Client: How does a binder cover exposed tryptophan, isoleucine and valine side chains while also satisfying the charged and polar groups around them? That is the problem at this site on a ricin-type beta-trefoil lectin protein from Actinoplanes.

The target sequence is: MIVQRHWWNGSSTARFRRDVYIRSDGFQWDVLVQIGGTAGRYRVQECPGRGSALIVADAWRGSNEDWQELEPQAAAG

The starting design, an 80-residue minibinder, is: PKLTEAEFEAEKKRIKEMYRKIADEWVKVVEESEDAEEAAEKIDEELAELNKALGELFFDYYRSLARRFGMTPEEAREYA

Computed backbone of the complex, before any changes:
């Protein structure tokens, strides 16, 4: 899976940092959500397509609007 | 099985709002408890069901559009 889109909530405290990723391998799409940075708990939701993945990722980001988009890894394109 | 654009947008928004509320519960459970595994599993199942409903909504809508514009159903599904 290659990261297509990436957002984080801007938290300065690692414990409260949340990240949301949209990932794809060209055939499957999923949304990964993470709490507490790379060592924290995470959840993966497989999605049937890019459109539904966008909606799911938006739903995880909520209305508390410190969310910022980060550039995906260069290998994603 | 013909959805108008307005009906598609309304149902998409409805499913998204339901998903968001349950996702907020998942975050709260994970943040507040180290032993939240059982509660999180139930919440995960609810999220999975809503995600499936969302995918079917996108597929049905783009399948109906594909007939009008000469796409295969598989091509339309890639937009879901």
């Amino acid at each position: 899976m290659i990261v297509q889109r990436h957002w984080w909530n801007g938290s300065s405290t690692a414990r409260f940092r949340r990240d949301v990723y949209i990932r794809s391998d060209g055939f499957q799409w999923d949304v990964l959500v993470q709490i507490g940075g790379t060592a924290g708990r995470y959840r993966v939701q497989e999605c049937p397509g890019r459109g539904s993945a966008l909606i799911v990722a938006d739903a995880w980001r909520g209305s508390n609007e410190d969310w910022q988009e980060l550039e995906p890894q260069a290998a994603a394109g | 099985p013909k959805l108008t654009e307005a009906e598609f947008e309304a149902e998409k928004k409805r499913i998204k709002e339901m998903y968001r509320k349950i996702a907020d519960e998942w975050v709260k459970v994970v943040e507040e408890s180290e032993d939240a595994e059982e509660a999180a599993e139930k919440i995960d199942e609810e999220l999975a069901e809503l995600n499936k409903a969302l995918g079917e909504l996108f597929f049905d809508y783009y399948r109906s559009l594909a007939r009008r514009f000469g796409m295969t159903p598989e091509e339309a599904r890639e937009y879901a």

Consultant: The binder lays its first two helices across the site. All structures and binding changes here are computed predictions, with no measurement to confirm them. Each round alters the binder's working design, and only improvements carry forward.

Client: What does S33N do?

Consultant: Predicted binding is essentially unchanged, so the swap is left out. Neither serine nor asparagine makes steady contact with the target from this binder loop.

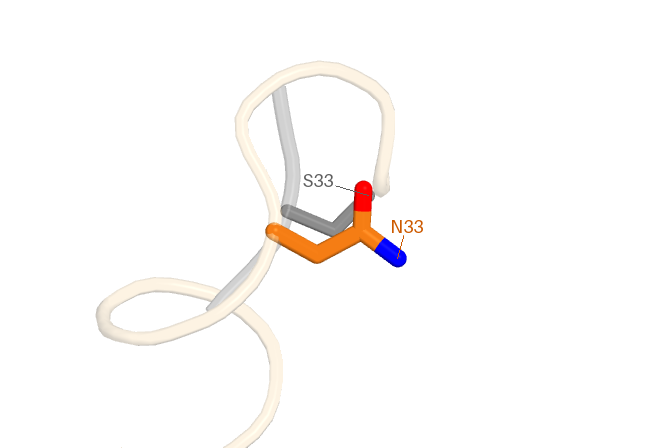
S33N, with the old side chain gray and the new one orange; target residues, otherwise blue, are too distant to appear. Each close-up shows one of several predicted models, with close polar atoms joined by dashes; a bond that most other predictions lack is treated as absent in the text.

Client: And A23K, in helix 1?

Consultant: It is predicted to diminish binding. Lysine rests against target W60 as alanine did, but binder R20 loses target G62 and binder V30 loses target I35. A long, charged side chain probably fits poorly here and disturbs the helix's seating.

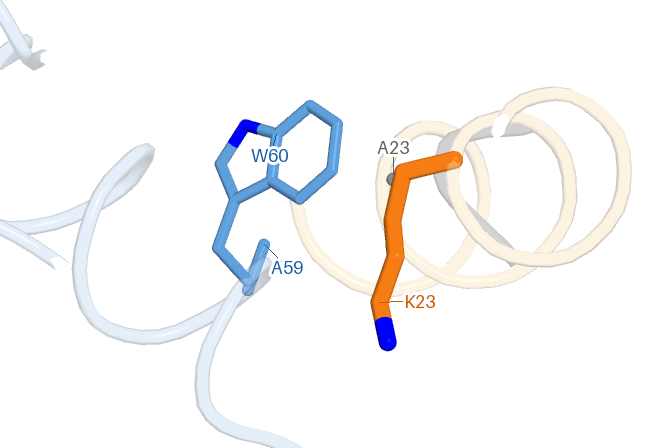
A23K beside target A59 and W60.

Client: What about Y19D with R20Y?

Consultant: The pair is predicted to diminish binding sharply. In helix 1, binder Y19 lay against target V56, A59 and W60 and hydrogen-bonded to W60, while binder R20 touched target A59 and G62. The variant cannot be placed reliably. Putting a carboxylate on that nonpolar patch is a plausible cause, though this round cannot separate the swaps.

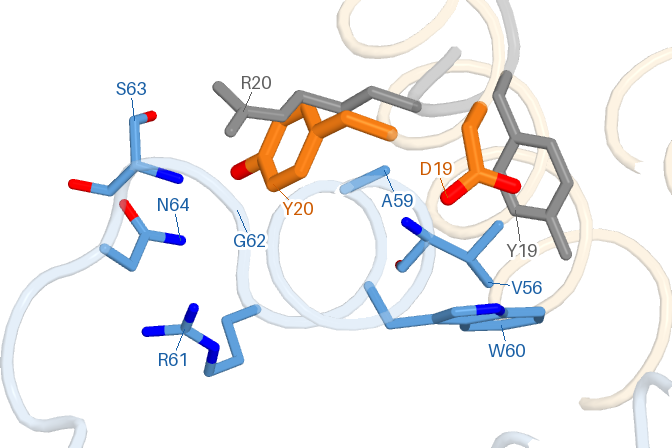
Y19D and R20Y laid onto the earlier pose, near target V56, A59, W60 and G62.

Client: How do K21E and N51E fare together?

Consultant: They are predicted to diminish binding. Binder position 21, in helix 1, has no steady contact either way. In helix 2, binder N51 touched target Q45 and hydrogen-bonded to the backbone of target E46; glutamate bonds to Q45 instead. Its side chain cannot donate a hydrogen bond as asparagine's can, which may explain the lost backbone link.

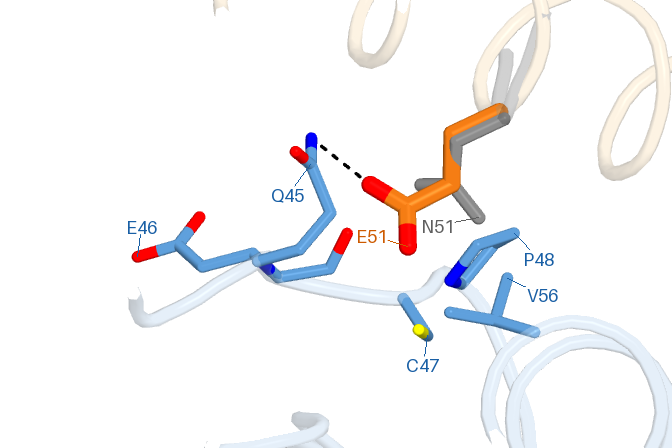
N51E near target Q45 and E46.

Client: K12Y with E34Y?

Consultant: Predicted binding diminishes. In helix 1, binder position 12 trades packing against target I55 for a hydrogen bond to target D58, while loop position 34 stays unengaged. The binder shifts and gains salt bridges to target R15 and R18, but its Y19 loses contact with target V56 and its bond to target W60. The new charge pairs apparently do not compensate.

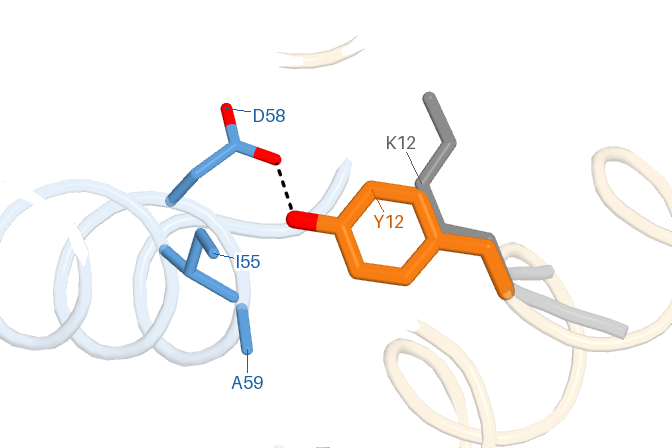
K12Y near target I55, D58 and A59, with the old binder laid onto the new pose.

Client: Suppose N51E comes with V30N.

Consultant: This combination is also predicted to diminish binding. Binder V30, in helix 1, touched target I35 and R41; asparagine hydrogen-bonds to R41 but leaves I35. Binder E51 forms a salt bridge with target R43, yet again lacks the backbone bond. Binder Y19 also switches its hydrogen bond from target W60 to Q45. Either swap could be responsible.

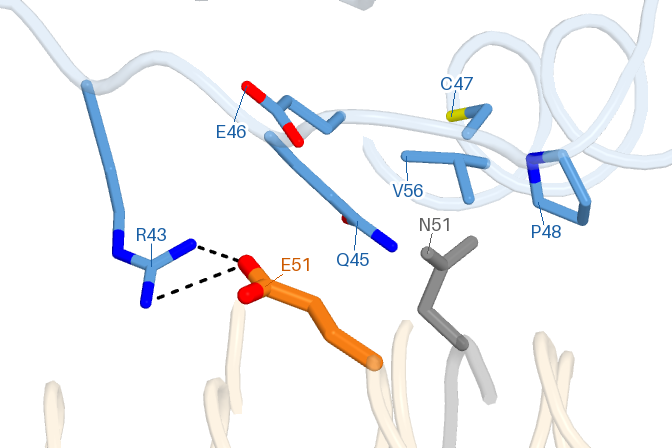
N51E with target R43, Q45 and E46.

Client: And N51H alone?

Consultant: It is predicted to diminish binding greatly. Histidine touches and hydrogen-bonds to target Q45, but the bond to the target's E46 backbone disappears. This suggests that asparagine's short amide has a geometry that other polar groups do not readily reproduce.

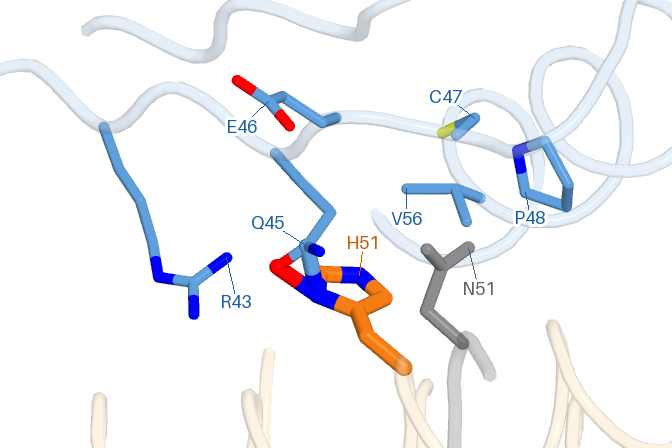
N51H beside target Q45 and E46.

Client: What happens with L54S and Y79T?

Consultant: Together they are predicted to diminish binding. Binder L54, in helix 2, sat against target S52 and I55; serine only hydrogen-bonds to S52. Binder Y19 gains target I55 but loses A59 and W60. Binder position 79, in helix 3, has no steady contact, so lost leucine packing is the likelier, though unproven, cause.

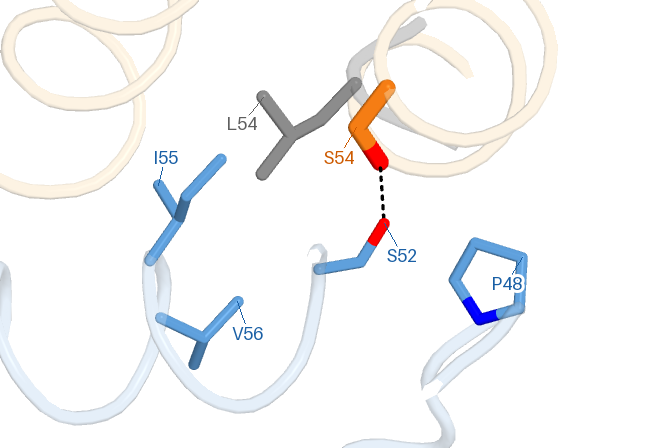
L54S near target S52, I55 and V56.

Client: What about G55T?

Consultant: This swap is predicted to boost binding and enters the working design. Glycine in helix 2 only grazed target P48. Threonine packs against that proline, and binder F59 now reaches it too. The added side chain seems to fill a gap beside the nonpolar ring.

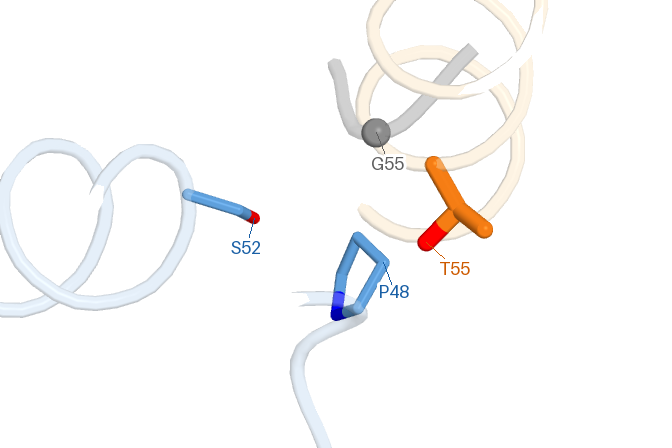
G55T with target P48 and S52.

Client: How does L47N fare?

Consultant: Predicted binding diminishes steeply. Binder L47, in helix 2, nestled against target R43 and W60, whereas asparagine merely brushes target Q45 and W60. Binder Y19 and V27 lose W60 as well. The leucine probably supports a whole nonpolar cluster around the tryptophan, which a polar amide cannot sustain.

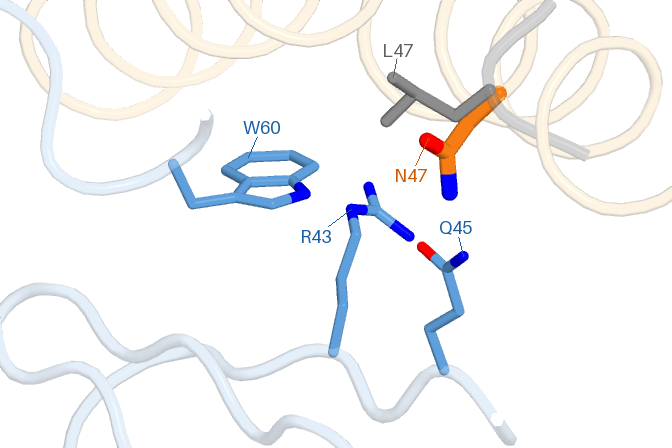
L47N among target R43, Q45 and W60.

Client: And R20Y with D44N?

Consultant: Binding is predicted to hold about level, and neither swap is kept. Tyrosine touches target A59 and G62 as arginine did, while binder position 44, in helix 2, exchanges a salt bridge with target R43 for a hydrogen bond. Both seem tolerated, unless their effects cancel. That points toward Y19D as the trouble in the earlier pairing.

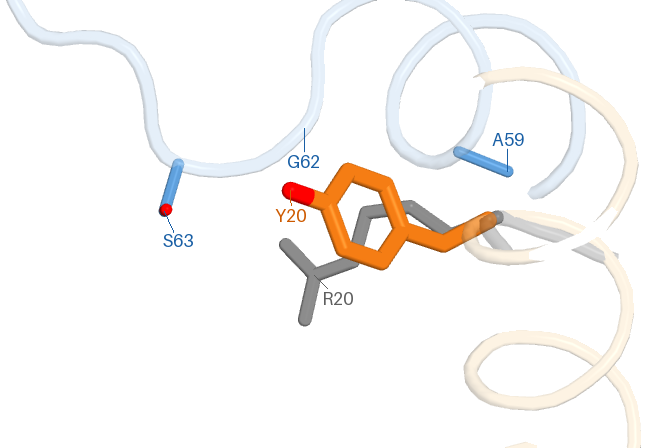
R20Y beside target A59, G62 and S63.

Client: What does L54F do?

Consultant: It is predicted to diminish binding markedly. Phenylalanine keeps target I55 and adds V56, but binder N51 loses its backbone bond to target E46, and binder F58 leaves target G51. The ring may wedge its neighbours away. Alongside the serine result, this suggests a position suited to a medium-sized nonpolar residue.

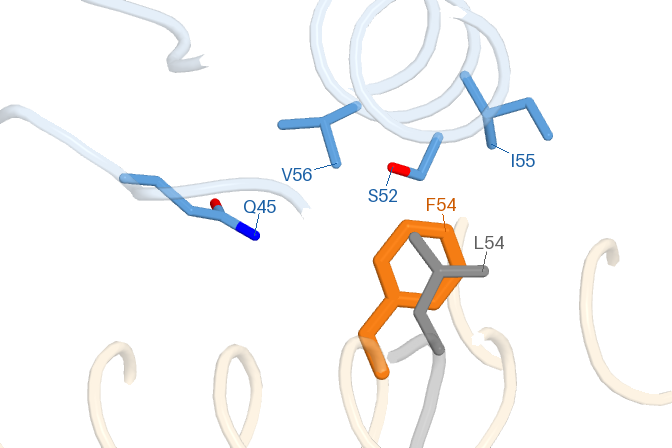
L54F near target S52, I55 and V56.

Client: P1N?

Consultant: It is predicted to boost binding, so the working design now carries it with G55T. Neither residue at the binder's N-terminus steadily touches the target, and the contacts do not explain the gain.

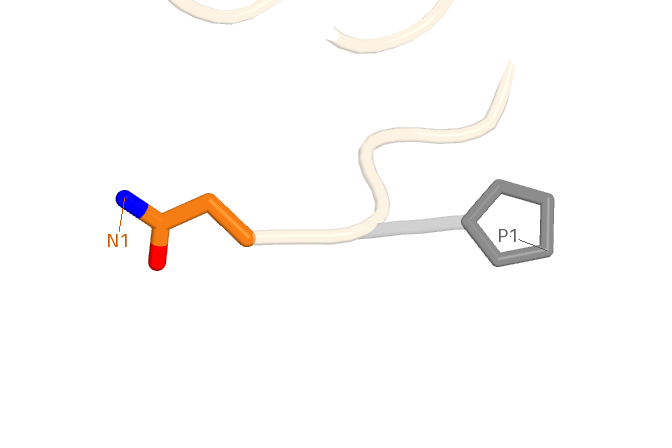
P1N, with the old binder laid onto the new pose and no target residue close enough to draw.

Client: What about F58L?

Consultant: The swap is predicted to diminish binding severely. Binder F58, in helix 2, covered target G51 and S52, and with leucine no dependable binding arrangement emerges. A broad, flat ring probably suits the shallow surface over those small residues.

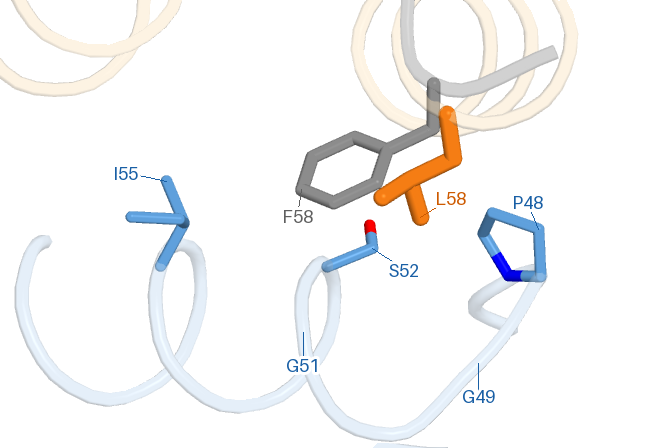
F58L laid onto the earlier pose, near target G51, S52 and I55.

Client: And F58L together with N51Q?

Consultant: Again, predicted binding is greatly diminished. The binder sits differently, with its L58 against target I55 and V56. Binder Q51 still touches target Q45 but bonds to target R43 instead of the E46 backbone. Glutamine's extra carbon may misplace the amide, though F58L alone already gives a large loss.

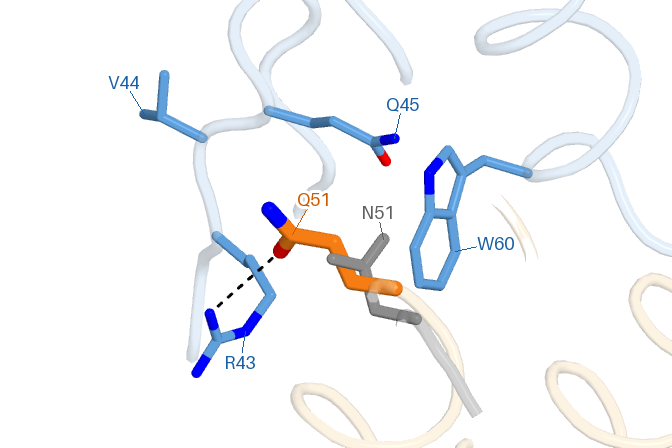
N51Q near target R43, Q45 and W60, with the old binder laid onto the new pose.

Client: How does Y19R turn out?

Consultant: It is predicted to diminish binding drastically. In the working design, binder Y19 hydrogen-bonds to target R43 and W60 while covering V56, A59 and W60. The arginine variant has no trustworthy placement. With either charge faring badly here, the site appears to favor a neutral ring with a hydrogen-bonding tip.

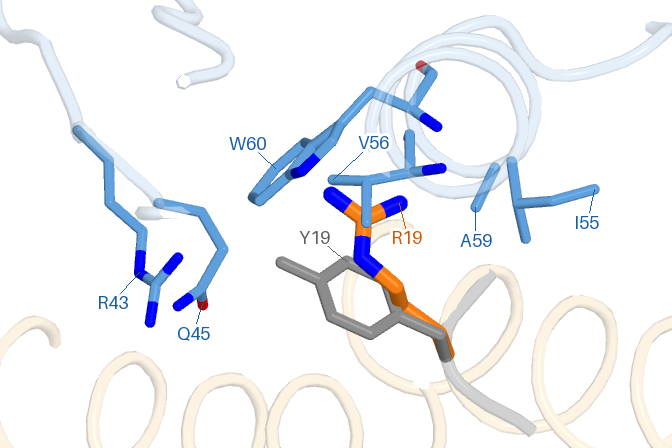
Y19R laid onto the earlier pose, among target R43, V56, A59 and W60.

Client: What about E32S with Y62R?

Consultant: The pair is predicted to boost binding, and both join the working design. Binder position 32, in helix 1, only skims target R15 before and after. In helix 2, binder Y62 grazed target P48 and G49, whereas arginine hydrogen-bonds to the P48 backbone. A flexible donor reaching a carbonyl is a plausible gain, but neither swap is tested alone.

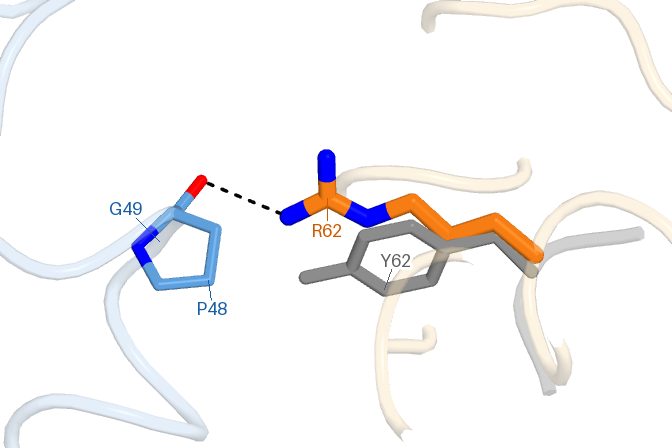
Y62R beside target P48 and G49.

Client: Which design comes out best overall?

Consultant: The one carrying P1N, E32S, G55T and Y62R. It is predicted to bind far better than the start, and its interface is modelled with confidence.

Its sequence is: NKLTEAEFEAEKKRIKEMYRKIADEWVKVVESSEDAEEAAEKIDEELAELNKALTELFFDYRRSLARRFGMTPEEAREYA

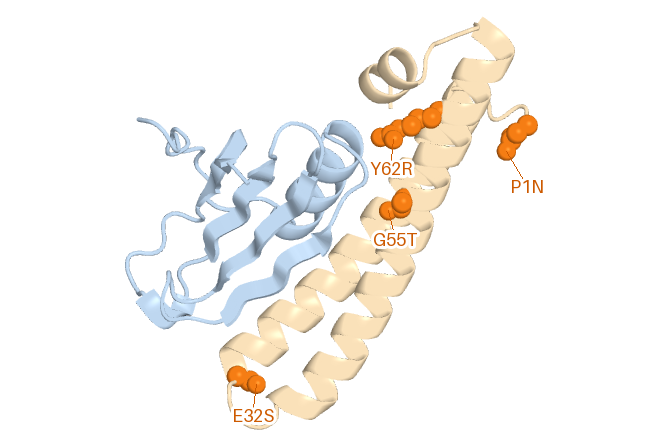
The final complex, with the target pale blue, the binder pale orange and side chains that differ from the start as orange spheres.

Client: So what does this target want from a binder?

Consultant: The predictions favor a nonpolar cluster around target W60 and I35. The binder supplies tyrosine at 19, a small residue at 23 and leucine at 47, joined by W26, V27 and V30, whose individual roles are untested. Along helix 2, they favor asparagine at 51 for the target's E46 backbone, leucine at 54 against target I55, and phenylalanine at 58 over target G51 and S52.

At the edge, they favor engaging target P48 through binder T55 and possibly R62. Binder K16 and R20 pair with target D58, and binder D44 with target R43, though positions 20 and 44 seem more forgiving. The changes to avoid in the binder are charge at 19 or 23, polar replacements in the nonpolar core, extra bulk at 54, a smaller side chain at 58, and new side-chain bonds at 51 that cost the backbone bond.